# Reading a minibinder's interface with a DinB-like protein

A tryptophan on a loop is the landmark of this site on a DinB-like domain-containing protein from Rhodobacterales. The starting minibinder, 70 residues long, gathers two methionines, two leucines and an aspartate around it. All structures and binding outcomes here are computed predictions, and none is measured in an experiment.

Target sequence: MPAATTKTGLIAITEKEWAKLTRLIEALPETDASRPDAEGTTIKDVLAHRAHWIGLFFQWLEEGAGGGPVEMPDHGVKWNQLKPYNAALRETYAGLSWDEARAWLSAQHRRLLDWITAASDDTLYGGPMPGGTGWTTGRYAEASGPSHYRSAAKFIRASLRVGDGPGA

Starting binder: MSRRREPTEAEFRAMVAAMATFDADPDPDVDLSVLDGDDSPVTRTPAEFVELLAGNPNSPLARWRREARR

In silico complex, binder last:
Amino acid sequence: MPAATTKTGLIAITEKEWAKLTRLIEALPETDASRPDAEGTTIKDVLAHRAHWIGLFFQWLEEGAGGGPVEMPDHGVKWNQLKPYNAALRETYAGLSWDEARAWLSAQHRRLLDWITAASDDTLYGGPMPGGTGWTTGRYAEASGPSHYRSAAKFIRASLRVGDGPGA
Amino acid sequence: MSRRREPTEAEFRAMVAAMATFDADPDPDVDLSVLDGDDSPVTRTPAEFVELLAGNPNSPLARWRREARR
């Protein structure tokens, strides 16, 4: 999927990918959402993970607005360490209920979409995110929101196919 | 070329893939260290990252829980 380059485009893909994701999970029972795949990952884990990453986007915005460098992706974390970091997110959030994970991601999505809608094209695409690595703020928003919804939906569709078969 | 100001589309896709995955190794054809801007190695296990997250009163979950209680 090519990156959005305008505010209108970013809103459109954020809404589209959210709608696709919510259609998959709106009637999903907790037992299906808590079924681990071969690597131990559940649909619930995937939702909590995406909620966390939207939170990181807002952390980046807040730190950048303070005029200092932003420590990305998180404090004490480098981009080349995401495999162990994301494994830690899975462990840290394993105790959330399905209702909590859905509520958290839904709240983070609403926050993100509201923020994008209030932002100008210049804020989103006029230059690098303050304190960031050279990408625009809109590209970081896209990475944390709609790109994550899209990959989450792909994971969920695959999980539901296995869960429907004999012996899953 | 040694240009680091505008990450490539391939670097963006690799970053997005790395953000989304729990168990896959990074793409060996894309060097994400160009995004870090710091050459010092920082090596942590998942257990060490769990401690870091648990000790952060401003983690995304901690902030959400405080806001949800209002």
């Amino acid at each position: 999927m090519p990156a959005a380059t305008t505010k209108t485009g970013l809103i459109a893909i954020t809404e589209k990918e959210w709608a696709k994701l919510t259609r998959l999970i709106e009637a999903l029972p907790e037992t299906d959402a808590s079924r681990p795949d071969a690597e131990g990952t559940t649909i619930k884990d995937v939702l909590a993970h995406r909620a966390h990453w939207i939170g990181l986007f807002f952390q980046w915005l807040e730190e950048g607005a303070g005029g200092g460098p932003v420590e990305m992706p998180d404090h004490g974390v480098k981009w080349n360490q995401l495999k162990p970091y994301n494994a830690a997110l899975r462990e840290t959030y394993a105790g959330l209920s399905w209702d909590e994970a859905r509520a958290w991601l839904s709240a983070q999505h609403r926050r993100l979409l509201d923020w994008i809608t209030a932002a100008s094209d210049d804020t989103l695409y006029g230059g690098p995110m303050p304190g960031g690595t050279g990408w625009t703020t809109g590209r970081y928003a896209e990475a944390s929101g709609p790109s994550h919804y899209r990959s989450a939906a792909k994971f969920i569709r695959a999980s539901l196919r296995v869960g429907d078969g004999p012996g899953a | 070329m040694s240009r680091r100001r505008e990450p490539t589309e391939a670097e963006f896709r690799a970053m997005v893939a790395a953000m989304a995955t729990f168990d896959a190794d990074p793409d060996p054809d894309v060097d994400l260290s160009v995004l870090d801007g710091d050459d010092s190695p920082v090596t942590r296990t998942p257990a060490e990252f769990v401690e870091l997250l648990a000790g952060n009163p401003n983690s995304p979950l901690a902030r959400w829980r405080r806001e949800a209680r209002r």

The binder's first helix and the long loop after it meet that tryptophan, target Trp79. Its second helix lies along target Pro84 to Glu91, and its third reaches target Leu56 and Trp104. Each step makes changes to the baseline, the best binder so far.

## The first helix and its exit

Binder Met19 nestles among target Trp53, Trp79, Ala143 and His148, while Pro60, in the third helix, rests on target His52, Gly55 and Leu56. Are M19R and P60A a good idea or a bad one?

A bad one: predicted binding drops sharply. Arg19 keeps those neighbors and hydrogen-bonds to target Ser144, while Ala60 hardly reaches the surface. Burying a charge and loosening the third helix may both contribute.

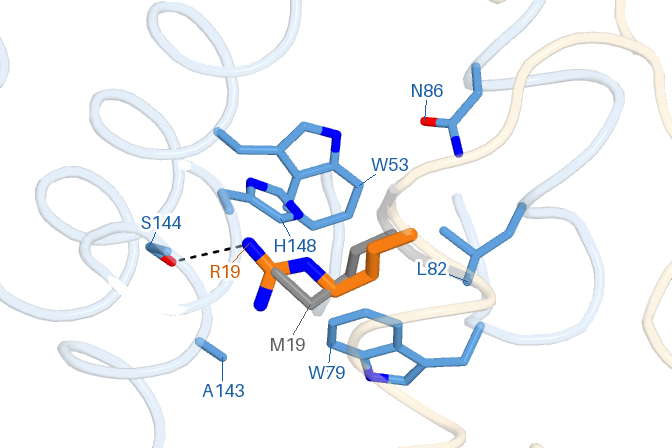
M19R, with the old side chain gray, the new one orange, and target residues including Trp53, Trp79 and Ser144 blue. The close-ups each come from a single predicted structure, whose polar contacts are dashed; the description keeps to bonds found in a majority of the models.

Just past the first helix, binder Thr21 makes a backbone hydrogen bond to target Asn86, and Phe22 touches target Thr41, His49, Asn86 and Arg90. If we make T21S and F22P, do we lose affinity?

No, we are predicted to gain it, and both changes enter the baseline. Ser21 makes little contact, but Pro22 settles against target Asn86, Ala87 and Arg90, its backbone bonding to Lys83. Proline's rigidity may shape the turn, though neither change is tested alone.

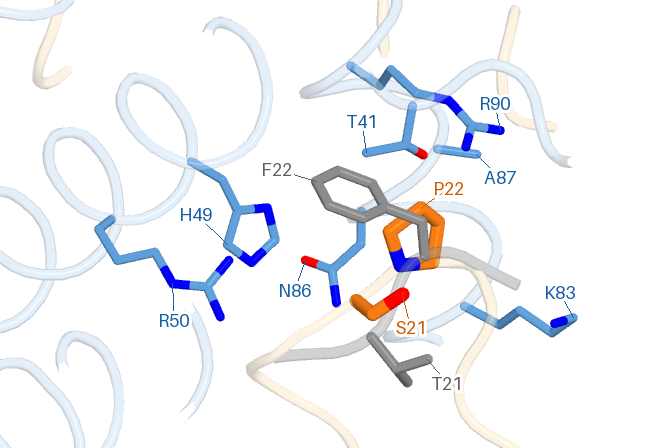
F22P and T21S beside target His49, Asn86, Ala87 and Arg90.

## Along the rim

Binder Glu9, in the first helix, forms a salt bridge with target Arg139, and Leu52, in the second, leans on target Gly76. Is the E9M, L52K variant the better binder?

No, it is predicted to be comparable, so the baseline stays. Met9 only grazes the arginine, and Lys52 lies against target His75. The salt bridge appears dispensable, perhaps because water competes for exposed charges.

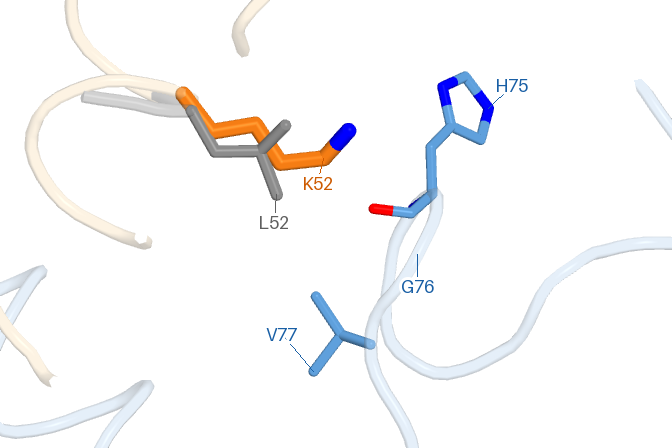
L52K near target His75, Gly76 and Val77.

Binder Arg63, in the third helix, pairs with target Glu62, while binder Arg4, Ala24 and Arg65 merely brush the surface. Do R4S, A24T, R63E and R65L help or hurt?

They hurt predicted binding. Glu63 loses the salt bridge and scarcely reaches target Arg111, and the other three add no firm contact. Reversing a charge near an acidic partner is a plausible cause, though three arginines disappear together.

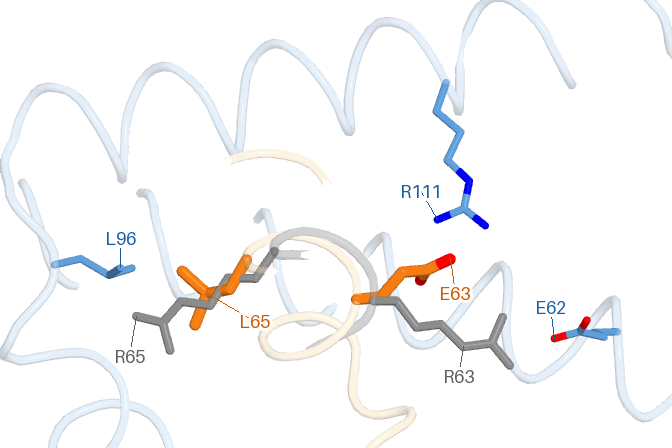
R63E and R65L with target Glu62, Leu96 and Arg111.

In the second helix, binder Phe49 covers target Val77, Gln81, Pro84 and Tyr85, and Leu52 touches target Gly76. Binder Glu6 skims target Gly134, and Trp64 meets target Ala103 and Trp104. Are E6I, F49L, L52R and W64Y a good idea or a bad one?

Neither, really: modelled binding holds steady, and the baseline stands. Leu49 retains only target Pro84 and Tyr85, but Arg52 bonds to the target's His75 backbone, Ile6 rests on the glycine, and Tyr64 meets target Trp104 and Ala107. Small gains may offset small losses.

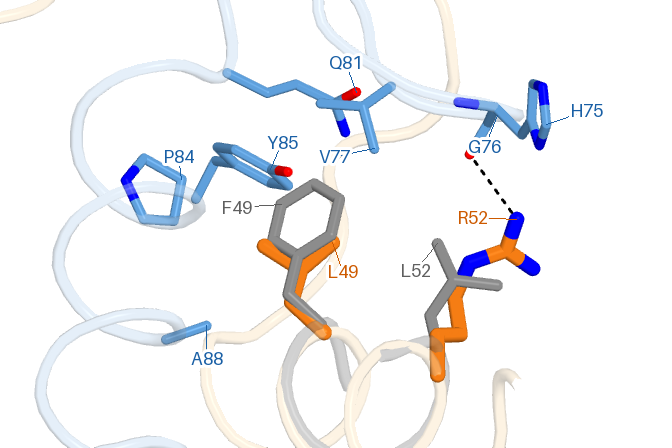
F49L and L52R with target His75, Val77, Pro84 and Tyr85.

## The aromatic pocket and its surroundings

Binder Val16 touches target Ala143, Met19 fills the tryptophan-lined pocket, Pro60 sits on target Gly55, and Leu61 meets target Tyr93 and Trp104. Do we lose affinity with V16M, M19Y, P60H and L61S?

Yes, predicted affinity falls steeply. The binder can no longer be placed reliably, so no contacts explain the result. Crowding by three larger side chains is one possibility.

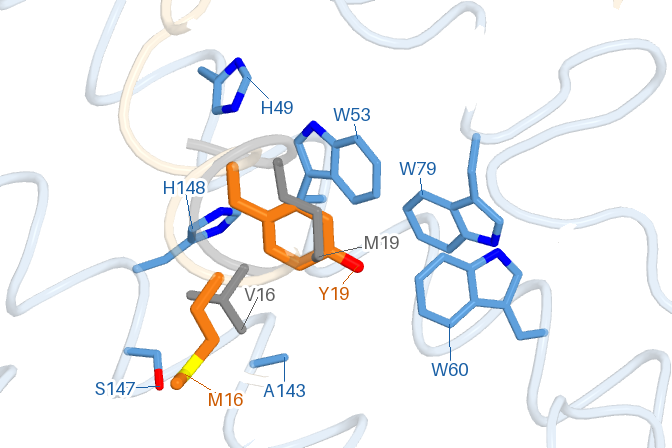
M19Y and V16M with target Trp53, Trp79, Ala143 and His148.

Binder Ser21 grazes target Asn86, Pro22 lies on target Ala87 and Arg90, Phe49 covers its four-residue patch, and Ala68 has no lasting partner. Is the S21T, P22F, F49L, A68L variant the better binder?

No, it is predicted to be worse. Thr21 and Phe22 recover their original contacts, Leu49 covers less surface, and Leu68 adds nothing. Since F49L is tolerated in another combination, undoing the serine-proline turn is the likelier cost.

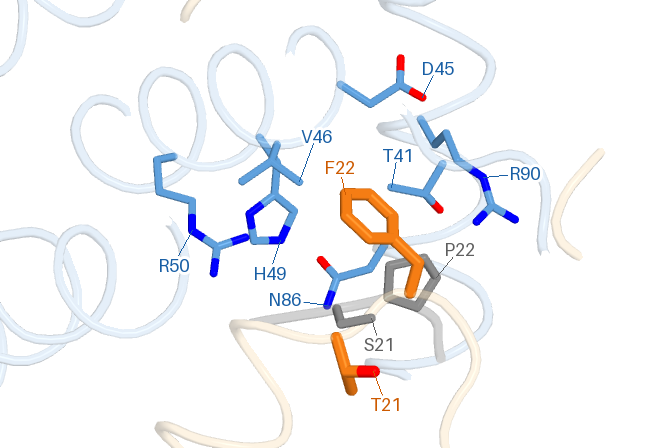
P22F and S21T beside target Thr41, His49, Asn86 and Arg90.

In the first helix, binder Phe12 spans target Trp135, Arg139 and Ala143, and Met19 occupies the pocket. In the loop, Leu35 touches target Trp79, while Asp38 has no steady partner. Do F12N, M19A, L35F and D38S help or hurt?

They hurt predicted binding badly. Ala19 keeps its backbone hydrogen bonds but packs only against target Trp53, and Asn12 holds only target Trp135. Phe35 still meets target Trp79, and Ser38 stays free. Lost nonpolar bulk in the first helix probably dominates.

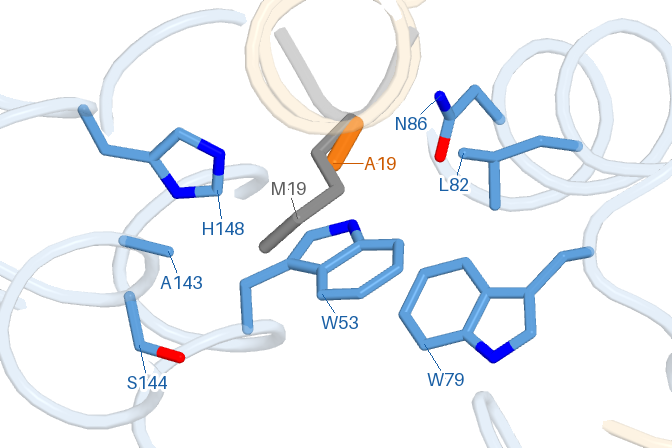
M19A among target Trp53, Trp79, Ala143 and His148.

Binder Phe12 reaches target Ala143, Leu52 touches target Gly76, Trp64 lies on target Ala103 and Trp104, and Asp38 is unpaired. Are F12L, D38Y, L52E and W64D a good idea or a bad one?

A bad one, with a large computed drop in binding. Leu12 and Asp64 each lose their alanine partner, and Glu52 lets go. Tyr38 gains contacts with target Glu71, Val77 and Lys78, but these apparently cannot repay thinner packing along all three helices.

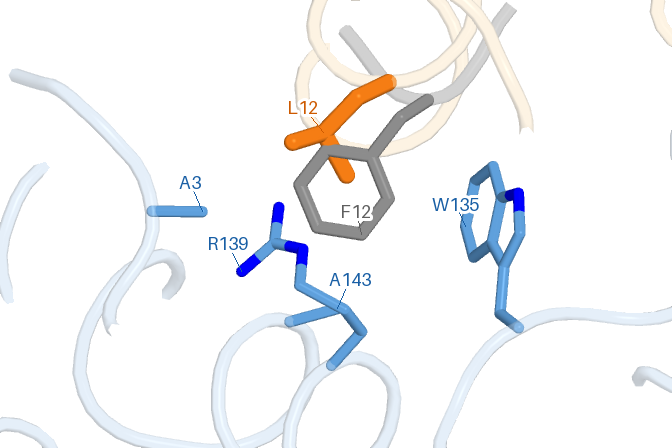
F12L with target Trp135, Arg139 and Ala143.

## Close fits and polar contacts

Binder Met15 touches target Trp79, Ala18 and Ser21 lie by target Asn86, and Pro60 fits against target His52, Gly55 and Leu56. If we make M15V, A18T, S21Q and P60H, do we lose affinity?

Yes, a great deal, by prediction. His60 trades target His52 for a hydrogen bond to Gln59, Val15 and Thr18 each gain a neighbor, and Gln21 stays loosely engaged. Binder Asp23 loses its salt bridge to target Arg90, but the contacts do not clearly explain so large a fall.

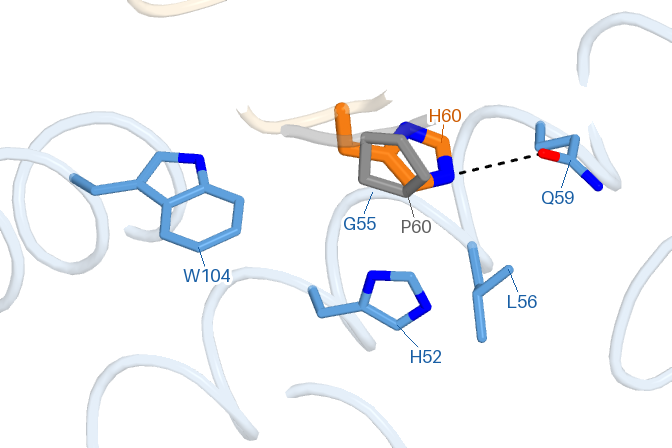
P60H with target His52, Gly55, Leu56 and Gln59.

Binder Ala20 bonds through its backbone to target Arg50, and Asp36, in the loop, bonds to the backbone of target Trp79 and Asn80. Is the A20N, D36Q variant the better binder?

No, it is predicted to be worse. Asn20 hydrogen-bonds to target Arg50, His148 and Ser151, but Gln36 loses both backbone bonds, and the binder's turn releases target Arg90. The new bonds may come at the expense of better-placed ones.

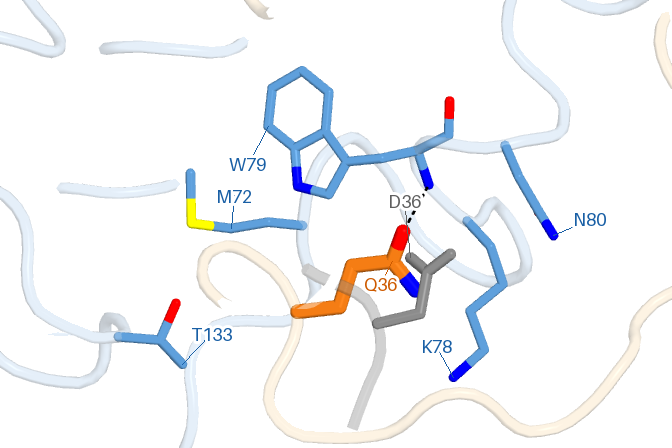
D36Q beside target Lys78, Trp79 and Asn80.

## The second helix and the loops

Binder Phe49 covers the patch around target Pro84, and Val50 touches target Ala88 and Glu91. Binder Ala17 and Arg65 make little or no contact. Do A17R, F49D, V50R and R65L help or hurt?

They hurt, and the predicted loss is large. Asp49 retains only target Tyr85, while Arg17 and Leu65 find no partner. Arg50 gains a salt bridge to target Glu91, but swapping a broad ring for a small charged group probably costs more.

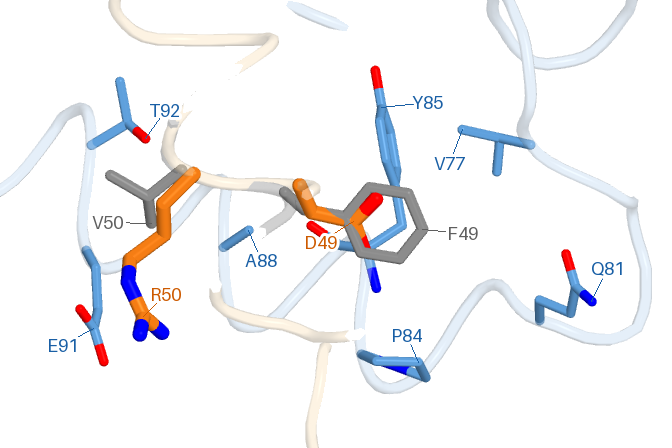
F49D and V50R with target Pro84, Tyr85, Ala88 and Glu91.

In the binder's loop, Leu35 touches target Trp79, Asp39 pairs with target Lys78, and Thr43 grazes target Gln81. Phe49 occupies its usual patch. Are L35F, D39N, T43D and F49Y a good idea or a bad one?

A good one: predicted affinity rises, and all four join the baseline. Asp43 takes over the salt bridge that Asn39 gives up, Phe35 adds a backbone hydrogen bond to the tryptophan, and Tyr49 keeps all four partners. Binder Asp31 and Leu32 now bond to target Asn80. A better-seated loop may explain the gain, though no single change can claim it.

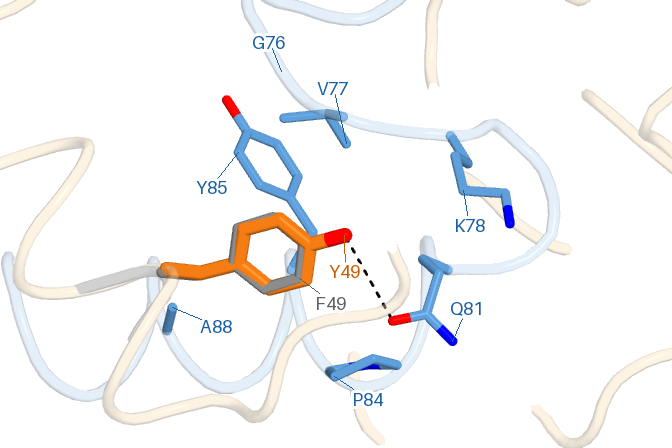
F49Y against target Val77, Gln81, Pro84 and Tyr85.

Binder Phe12 now also touches target Tyr140, and Leu53, in the second helix, rests on target Ala88 and Leu89. Do we lose affinity with F12L and L53A?

Yes, expected affinity falls sharply. Leu12 holds only target Trp135, and Ala53 hardly reaches the surface. Both remain nonpolar, which suggests that size and shape matter at one or both positions.

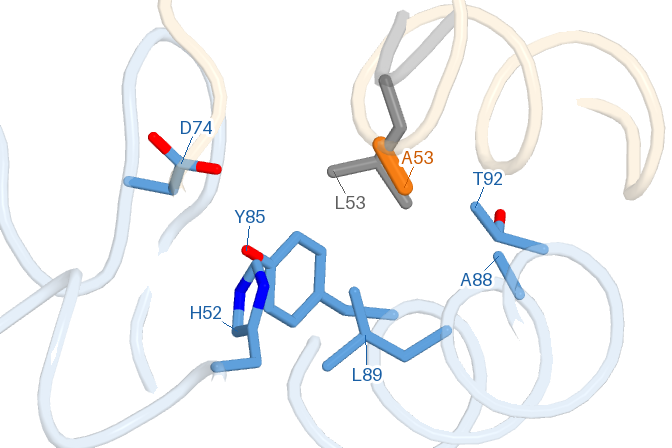
L53A near target Ala88, Leu89 and Thr92.

Binder Val16 meets target Ala143, Phe35 meets target Trp79, Leu53 lies on target Ala88 and Leu89, and Arg65 skims the edge. Is the V16I, F35L, L53P, R65W variant the better binder?

No, it is predicted to be far worse, and the binder shifts position. Ile16 adds target Ser147 and Leu35 keeps the tryptophan, but Pro53 loses both partners and Trp65 finds none. Proline, lacking a backbone amide hydrogen, may also distort the second helix.

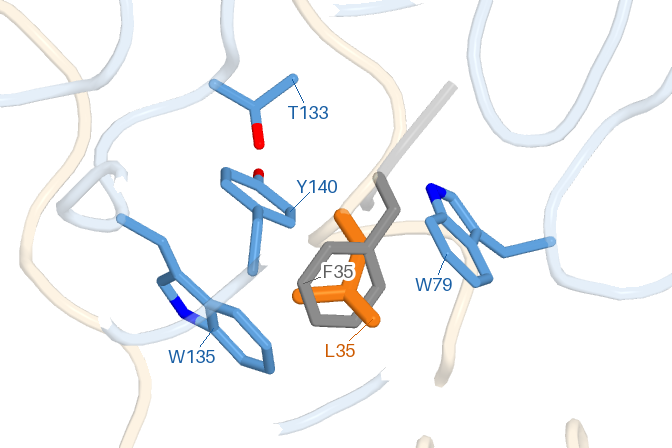
F35L with target Trp79, Thr133 and Trp135.

Near the binder's N-terminus, Glu6 touches target Gly134, and Pro7 holds target Thr133 and Trp135. Ser21 grazes target Asn86, and Phe35 rests on target Trp79. Do E6H, P7I, S21L and F35Y help or hurt?

They hurt predicted binding severely. Tyr35 leaves the tryptophan for target Thr133, and Ile7 loses a backbone bond to target Trp135. His6 bonds to the glycine's backbone, while Leu21 makes only glancing contacts. Weaker holds on both tryptophans are a likely cause.

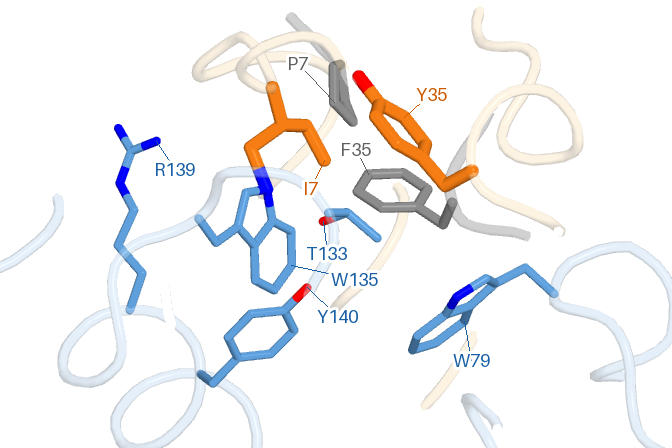
P7I and F35Y with target Trp79, Thr133 and Trp135.

## The whole interface

The best design by prediction carries T21S, F22P, L35F, D39N, T43D and F49Y.

Final binder: MSRRREPTEAEFRAMVAAMASPDADPDPDVDLSVFDGDNSPVDRTPAEYVELLAGNPNSPLARWRREARR

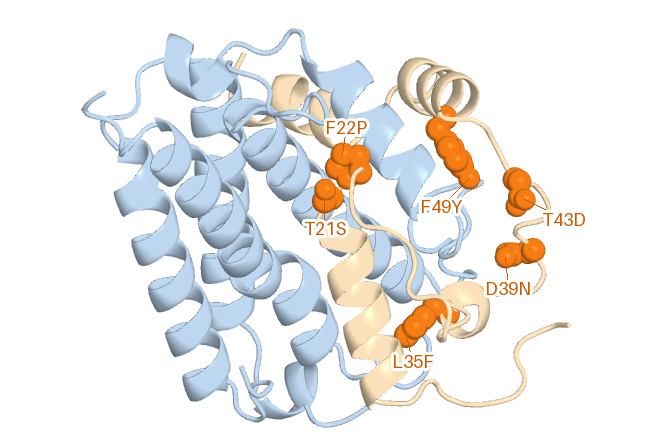
The final complex, with the target pale blue, the binder pale orange, and side chains that differ from the start as orange spheres.

The predictions favor broad nonpolar packing, though grouped changes make each position's role an inference. On the binder, that means methionine at 19 between target Trp53 and Trp79, phenylalanine at 12 across target Trp135 and Ala143, and leucine at 53 on target Ala88 and Leu89. An aromatic ring covers the most surface at 49, although leucine appears tolerable. Every variant replacing binder Pro60 fares far worse.

In the binder's loops, they favor the Ser21-Pro22 turn, Phe35 against target Trp79, and aspartates at 23, 36 and 43 facing target Arg90, the Trp79 backbone and Lys78, respectively. Binder positions 9 and 52 look more forgiving.

They disfavor shrinking or charging the nonpolar anchors, putting proline at 53, and placing an acid opposite target Glu62. An extra hydrogen bond or salt bridge does not rescue predicted binding when an anchor's packing is lost.